Engineer: A phenylalanine stands close to a pair of histidines at the binding site of our target, a histidine kinase internal region domain protein from Emticicia.

The target sequence: MAVYKGINFYQDYQLSQTEKARLEKQLSDTKLSALKIQLQPHFLFNTHHNIIGLMQKGDTEKATKMLIKLSDLLRLSLKENNEDLVKLKNEIHLLELYLDILKIRFEDRLACKILIDNSLQEAFVPPMLLQPIVENAIKYGVEPFSKQGEIEISAKNTETQLMLSVKDNGIETFSDFKFGIGLMNTQERLKNLFGEETSINILSNAPERGVCVTITLPLLK

The starting minibinder: MRSPEEIQREADELTRAIVAALKSGRGTPEAQERAVELFVLARAYEDTPESRREVAEFEASYARLR

Structure prediction before any mutation:
Amino acid sequence: MAVYKGINFYQDYQLSQTEKARLEKQLSDTKLSALKIQLQPHFLFNTHHNIIGLMQKGDTEKATKMLIKLSDLLRLSLKENNEDLVKLKNEIHLLELYLDILKIRFEDRLACKILIDNSLQEAFVPPMLLQPIVENAIKYGVEPFSKQGEIEISAKNTETQLMLSVKDNGIETFSDFKFGIGLMNTQERLKNLFGEETSINILSNAPERGVCVTITLPLLK
Amino acid sequence: MRSPEEIQREADELTRAIVAALKSGRGTPEAQERAVELFVLARAYEDTPESRREVAEFEASYARLR
């Protein structure tokens, strides 16, 4: 009698410990997901305002184009929220949608280059890895100025590491750089996924203007 | 409670309605109201005190644009 009760209690305890571990992992995964993807709130605010303004001016063609690109951007960003890793080409496509919207808004005041070798496009990266960095480059390097802002996105690798860079030509000095919640989320996601095998480095482009943000992470294929 | 997929489906339906109105040259004020709804849906993915404040600010700003 006591032996059978002891066995049943142990089996119930083991099931409870397994379920506790599963729930704790699920909670950790949910917290990691909540740290994932955010489009900057001011981007969404300004983009919807621009679309409405175009409608009011009767420029329905630009309003439609901007709206379709925004819809695709939101869809892709939401889809990637459900993934821990995505192909680099998907991140590049998301950036292209974002930059296309801004090119409608800024016209000749924004020039962008994406210099990423085709061999790296199938590499796996966390979703929305570059998006917050590009958003900061726009916010601090393009929006305050009337002159043409330039943004260059590039990648290189070693046998074991992938290095992704975003370079701008803004006026912002190194001391004026401010980590937004998006960059902090990116840093936390990288640490959770890769631990010490990752870094975010921010360097001045001196003697030229602007900064270069470089993310280093393991090369995954 | 709505899933991200349900929010996305609603956003897609709303986008299609706005595009149809713009292509027909009709309902520009109606299309503008639908774009406000789309912004609200986009912020629903990240329901925080800040996002709720941003929604209220946007709606007030739109009221001034009219």

How do they meet?

Analyst: The binder lays three helices against a mostly helical surface that includes the target's Phe45, His48 and His49. Every structure and binding effect we discuss is computed, not measured.

Engineer: The first round changes the binder's glutamine 8 to glutamate. Gln8, in helix 1, rests against the target's Arg75. What happens?

Analyst: The score is essentially level, so the starting design stays. Glu8 forms a salt bridge with Arg75, but the binder's Asp12 already pairs with that arginine, so another acid may add little.

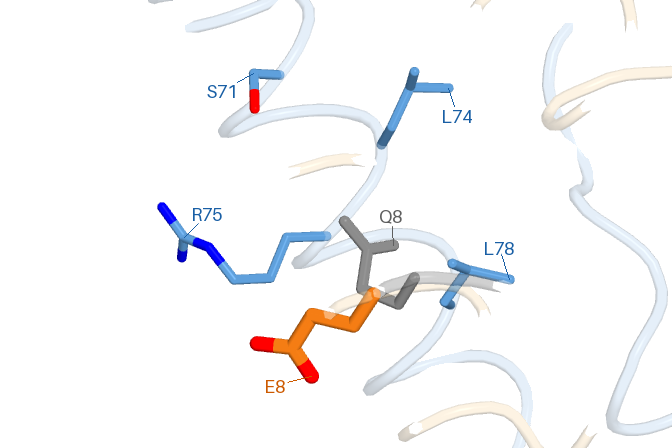
Glutamine 8 to glutamate near Arg75, with the old side chain gray, the new one orange and target residues blue. The close-ups each come from a single predicted structure, whose polar contacts are dashed; the text goes by what most predictions agree on, which may be fewer bonds.

Engineer: What about glutamate 46 to glycine with tyrosine 62 to aspartate? Glu46, in a loop, touches the target's Gln38, and Tyr62, in helix 3, touches its Ile52.

Analyst: The pair is inferior by the score, and no reliable pose emerges. Aspartate is a poor partner for isoleucine, and glycine may loosen the loop. Either could be responsible.

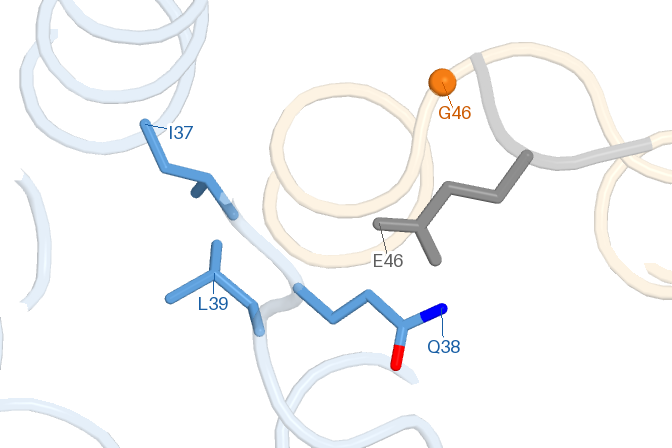
Glutamate 46 to glycine, overlaid on the earlier pose near Ile37, Gln38 and Leu39.

Engineer: And alanine 35 to isoleucine? Ala35, in helix 2, contacts the target's Ile52.

Analyst: Predicted binding is stronger, making this the best design so far. Ile35 reaches the target's His48, Ile51, Ile52, Met55 and Leu67. It probably fills a largely hydrophobic hollow that alanine's methyl group leaves open.

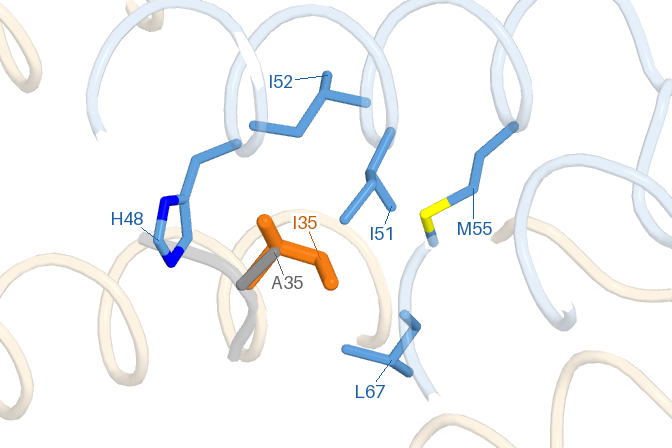
Alanine 35 to isoleucine among His48, Ile51, Ile52, Met55 and Leu67.

Engineer: Now that isoleucine 35 goes to valine, along with isoleucine 18 to leucine. Ile18, in helix 1, lies against the target's Leu67.

Analyst: This scores far above the best design so far, and both substitutions carry forward. Val35 keeps its predecessor's contacts except Leu67, which Leu18 still covers. The two may share the space more comfortably, but the contacts don't explain so large a gain, and neither can be credited alone.

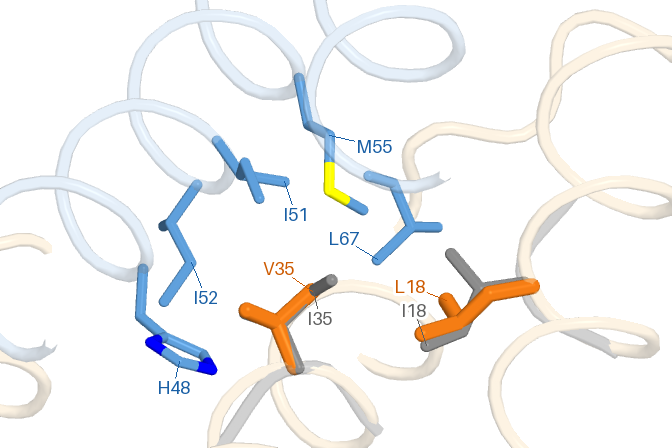
Isoleucine 35 to valine and isoleucine 18 to leucine, with His48, Ile51, Ile52, Met55 and Leu67.

Engineer: How do phenylalanine 39 to tyrosine and serine 61 to leucine fare? Phe39, in helix 2, meets the target's Leu44, Phe45 and His48. Ser61, in helix 3, touches its Phe45 and hydrogen-bonds to its His49.

Analyst: They are predicted to be tolerated, with no real gain, so neither is kept. Tyr39 preserves the ring and its partners. Leu61 only grazes His49, but the binder's Tyr62 now hydrogen-bonds there, perhaps compensating.

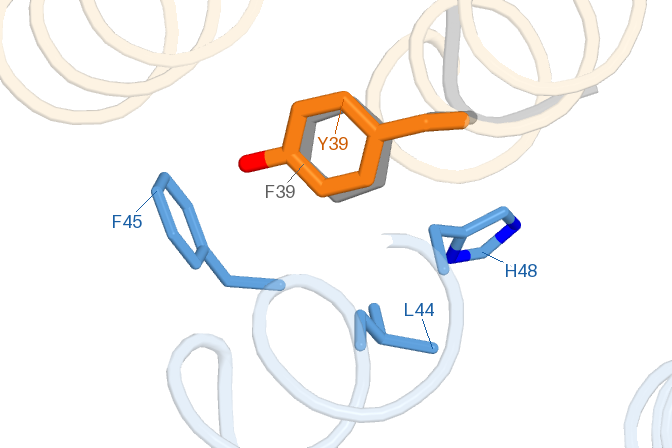
Phenylalanine 39 to tyrosine beside Leu44, Phe45 and His48.

Engineer: Take phenylalanine 39 to leucine, from that same patch, with tyrosine 62 to aspartate, opposite the target's Ile52.

Analyst: Predicted binding is much weaker, and the binder's placement becomes uncertain. Two aromatic rings disappear together. Asp62 features in both this and an earlier setback, which makes it suspect without clearing Leu39.

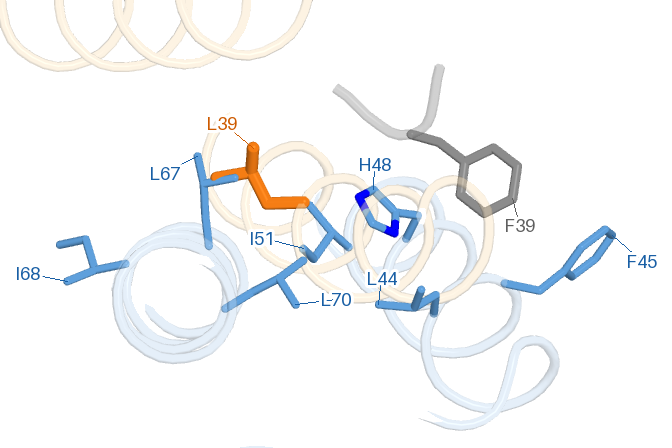
Phenylalanine 39 to leucine, overlaid on the earlier pose near Leu44, Phe45 and His48.

Engineer: And glycine 27 to alanine with phenylalanine 39 to glutamine? Gly27, in a loop, just brushes the target's Met55 and Thr60, while Phe39 has its usual partners.

Analyst: That is far inferior by the score, with no dependable pose. A polar amide probably replaces the ring poorly against the target's Leu44 and Phe45, though the loop may also need glycine's flexibility.

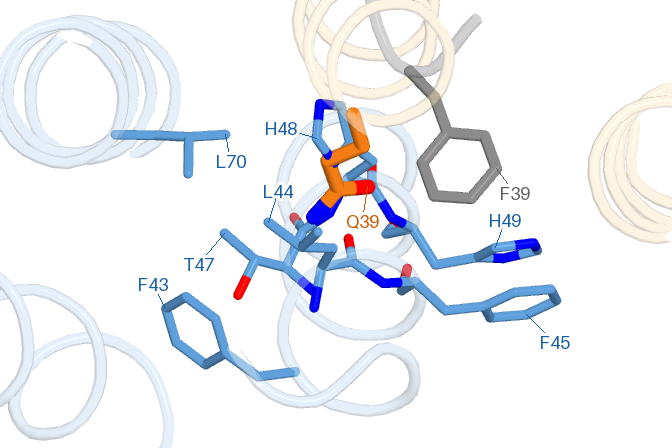
Phenylalanine 39 to glutamine, overlaid on the earlier pose near Leu44, Phe45 and His48.

Engineer: What of glutamine 8 to glutamate with serine 61 to glutamate? Gln8 now hardly reaches the target's Arg75, and Ser61 sits against its Phe45 and His49.

Analyst: The combination is predicted to be very damaging, and the complex cannot be modelled with confidence. Glu8 was neutral in the starting design, so suspicion falls on Glu61. Since leucine was accommodated there, charge beside Phe45 seems a likelier problem than losing serine.

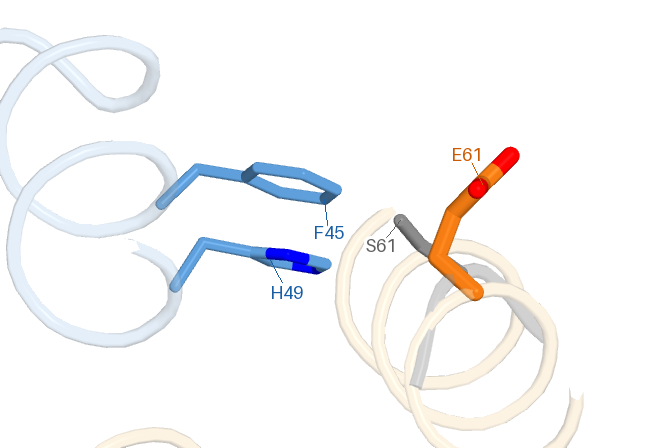
Serine 61 to glutamate, overlaid on the earlier pose beside Phe45 and His49.

Engineer: Suppose threonine 15 goes to phenylalanine. Thr15, in helix 1, leans on the target's Leu67.

Analyst: It scores well below the best design so far. Phe15 touches the target's Leu67, Leu70 and Ser71, but the binder shifts. Its Asp12 loses the salt bridge to Arg75, and its Val19 leaves the target's Thr64. The ring seems too bulky, gaining local contacts at its neighbours' expense.

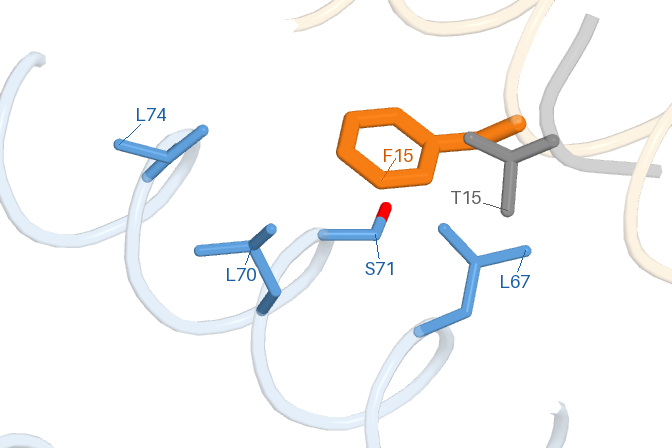
Threonine 15 to phenylalanine near Leu67, Leu70, Ser71 and Leu74.

Engineer: In helix 2, how about alanine 31 to tyrosine with glutamine 32 to alanine? Ala31 skims the target's Met55. Gln32 lies against its Ile52, Met55 and Gln56, hydrogen-bonding to the last.

Analyst: Predicted binding is far weaker, without a trustworthy pose. Alanine cannot supply glutamine's reach or hydrogen bond, and tyrosine may crowd Met55. This round cannot separate the two effects.

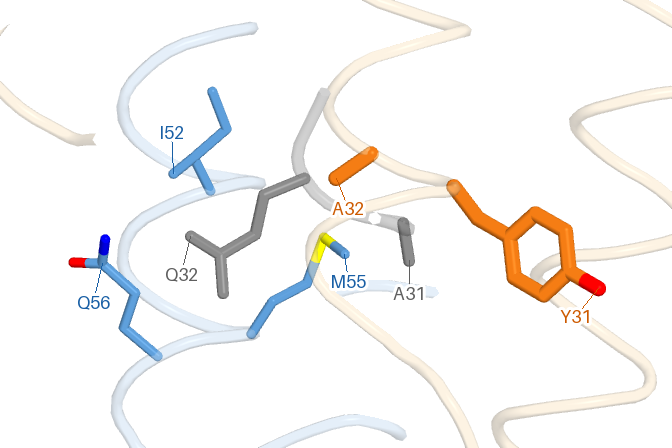
Glutamine 32 to alanine and alanine 31 to tyrosine, overlaid on the earlier pose near Ile52, Met55 and Gln56.

Engineer: Then leucine 22 to proline with glutamate 46 to arginine? Leu22, in helix 1, nestles among the target's Met55, Thr60, Ala63 and Thr64. Glu46 now touches its Lys36.

Analyst: By the score it is much inferior, and no convincing arrangement appears. Proline tends to break helices and would give up leucine's packing, while arginine brings positive charge toward a lysine. Both could contribute.

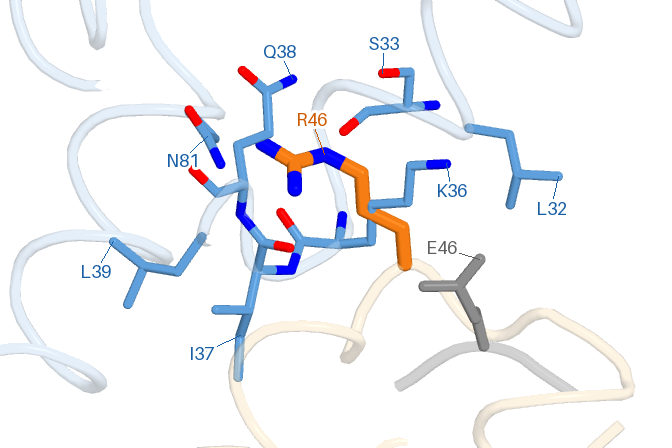
Glutamate 46 to arginine, overlaid on the earlier pose near Lys36, Ile37 and Gln38.

Engineer: What does alanine 31 to threonine do alone, given Ala31's faint contact with the target's Met55?

Analyst: The score hardly moves, so alanine stays. Thr31 settles against Met55, and the binder's Leu38 picks up the target's His48. There seems to be room for a slightly larger residue, but little reward.

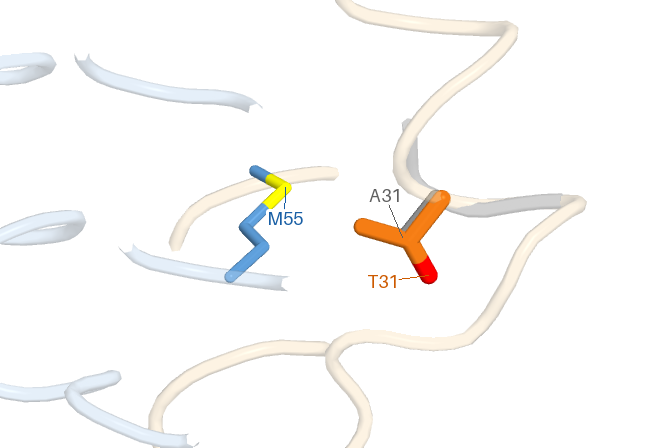
Alanine 31 to threonine beside Met55.

Engineer: And tyrosine 45 to glutamate? The binder's Tyr45, in a loop, covers the target's Ile37 and Leu78.

Analyst: That substitution alone is predicted to be severely damaging, leaving the pose unresolved. Those partners are hydrophobic, so trading a broad ring for a carboxylate probably sacrifices packing and puts charge in an unsuitable place.

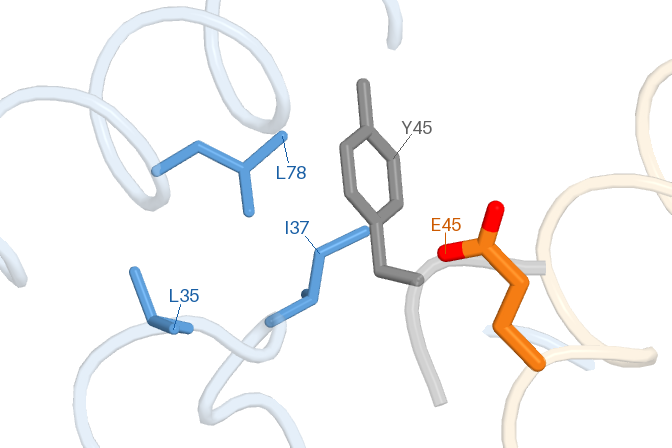
Tyrosine 45 to glutamate, overlaid on the earlier pose near Leu35, Ile37 and Leu78.

Engineer: How about valine 36 to leucine with phenylalanine 58 to serine? Val36, in helix 2, only just reaches the target's Ile52. Phe58, in helix 3, spans its Phe45, His48, His49 and Ile52.

Analyst: The variant scores far below the best design so far and has no reliable placement. Serine is too small to cover what that ring covers, a plausible cause, although Leu36 may contribute.

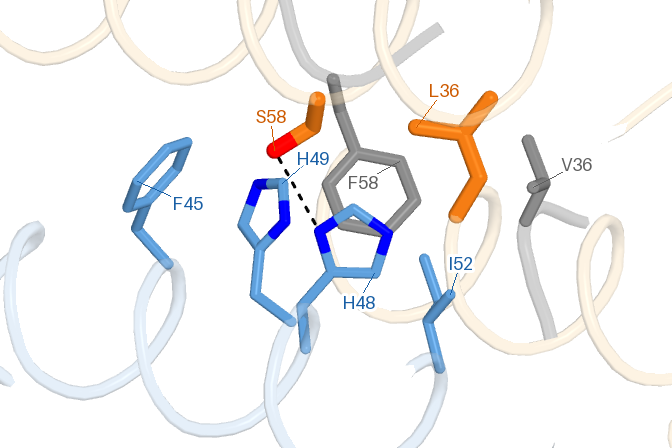
Phenylalanine 58 to serine and valine 36 to leucine, with Phe45, His48, His49 and Ile52.

Engineer: And leucine 22 to phenylalanine, again with valine 36 to leucine? Leu22 sits in the target's pocket by Met55 and Ala63, and Val36 at the edge of its Ile52.

Analyst: Predicted binding is again much weaker, and the pose is uncertain. Phenylalanine may overfill the pocket, but Leu36 appears in both of these setbacks and could itself disturb the packing.

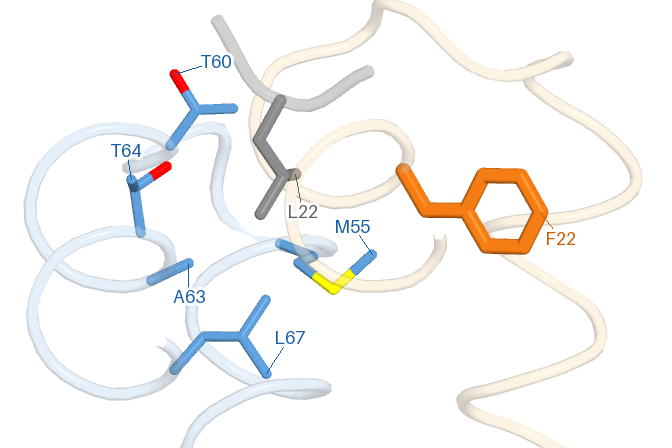
Leucine 22 to phenylalanine, overlaid on the earlier pose near Met55, Thr60, Ala63 and Thr64.

Engineer: Which design comes out best overall?

Analyst: The one from round four, carrying isoleucine 18 to leucine and alanine 35 to valine. It scores far above the start, with a confidently predicted interface.

Its sequence: MRSPEEIQREADELTRALVAALKSGRGTPEAQERVVELFVLARAYEDTPESRREVAEFEASYARLR

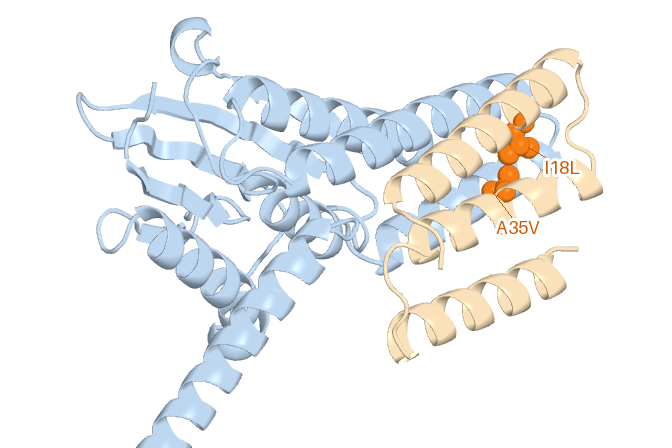
The whole final complex, with the target pale blue, the binder pale orange and side chains that differ from the start as orange spheres.

Engineer: So what does this target want from a binder?

Analyst: The predictions favor hydrophobic side chains of well-matched size. Binder position 35 suits a branched one against the target's Ile51, Ile52 and Met55, best of all valine paired with Leu18 on the target's Leu67. The binder's Tyr45 is worth keeping over the target's Ile37 and Leu78.

They also favor aromatic rings at binder positions 39, 58 and 62, leucine at 22 and glutamine at 32, though that evidence comes from paired substitutions. The binder's Asp12 and Ser61 supply polar links to the target's Arg75 and His49, while the substitutions at positions 8 and 31 bring no clear gain. The predictions argue against a bulky ring at binder position 15, an acid at 45 and, less certainly, acids at 61 or 62, leucine at 36, and proline or phenylalanine at 22.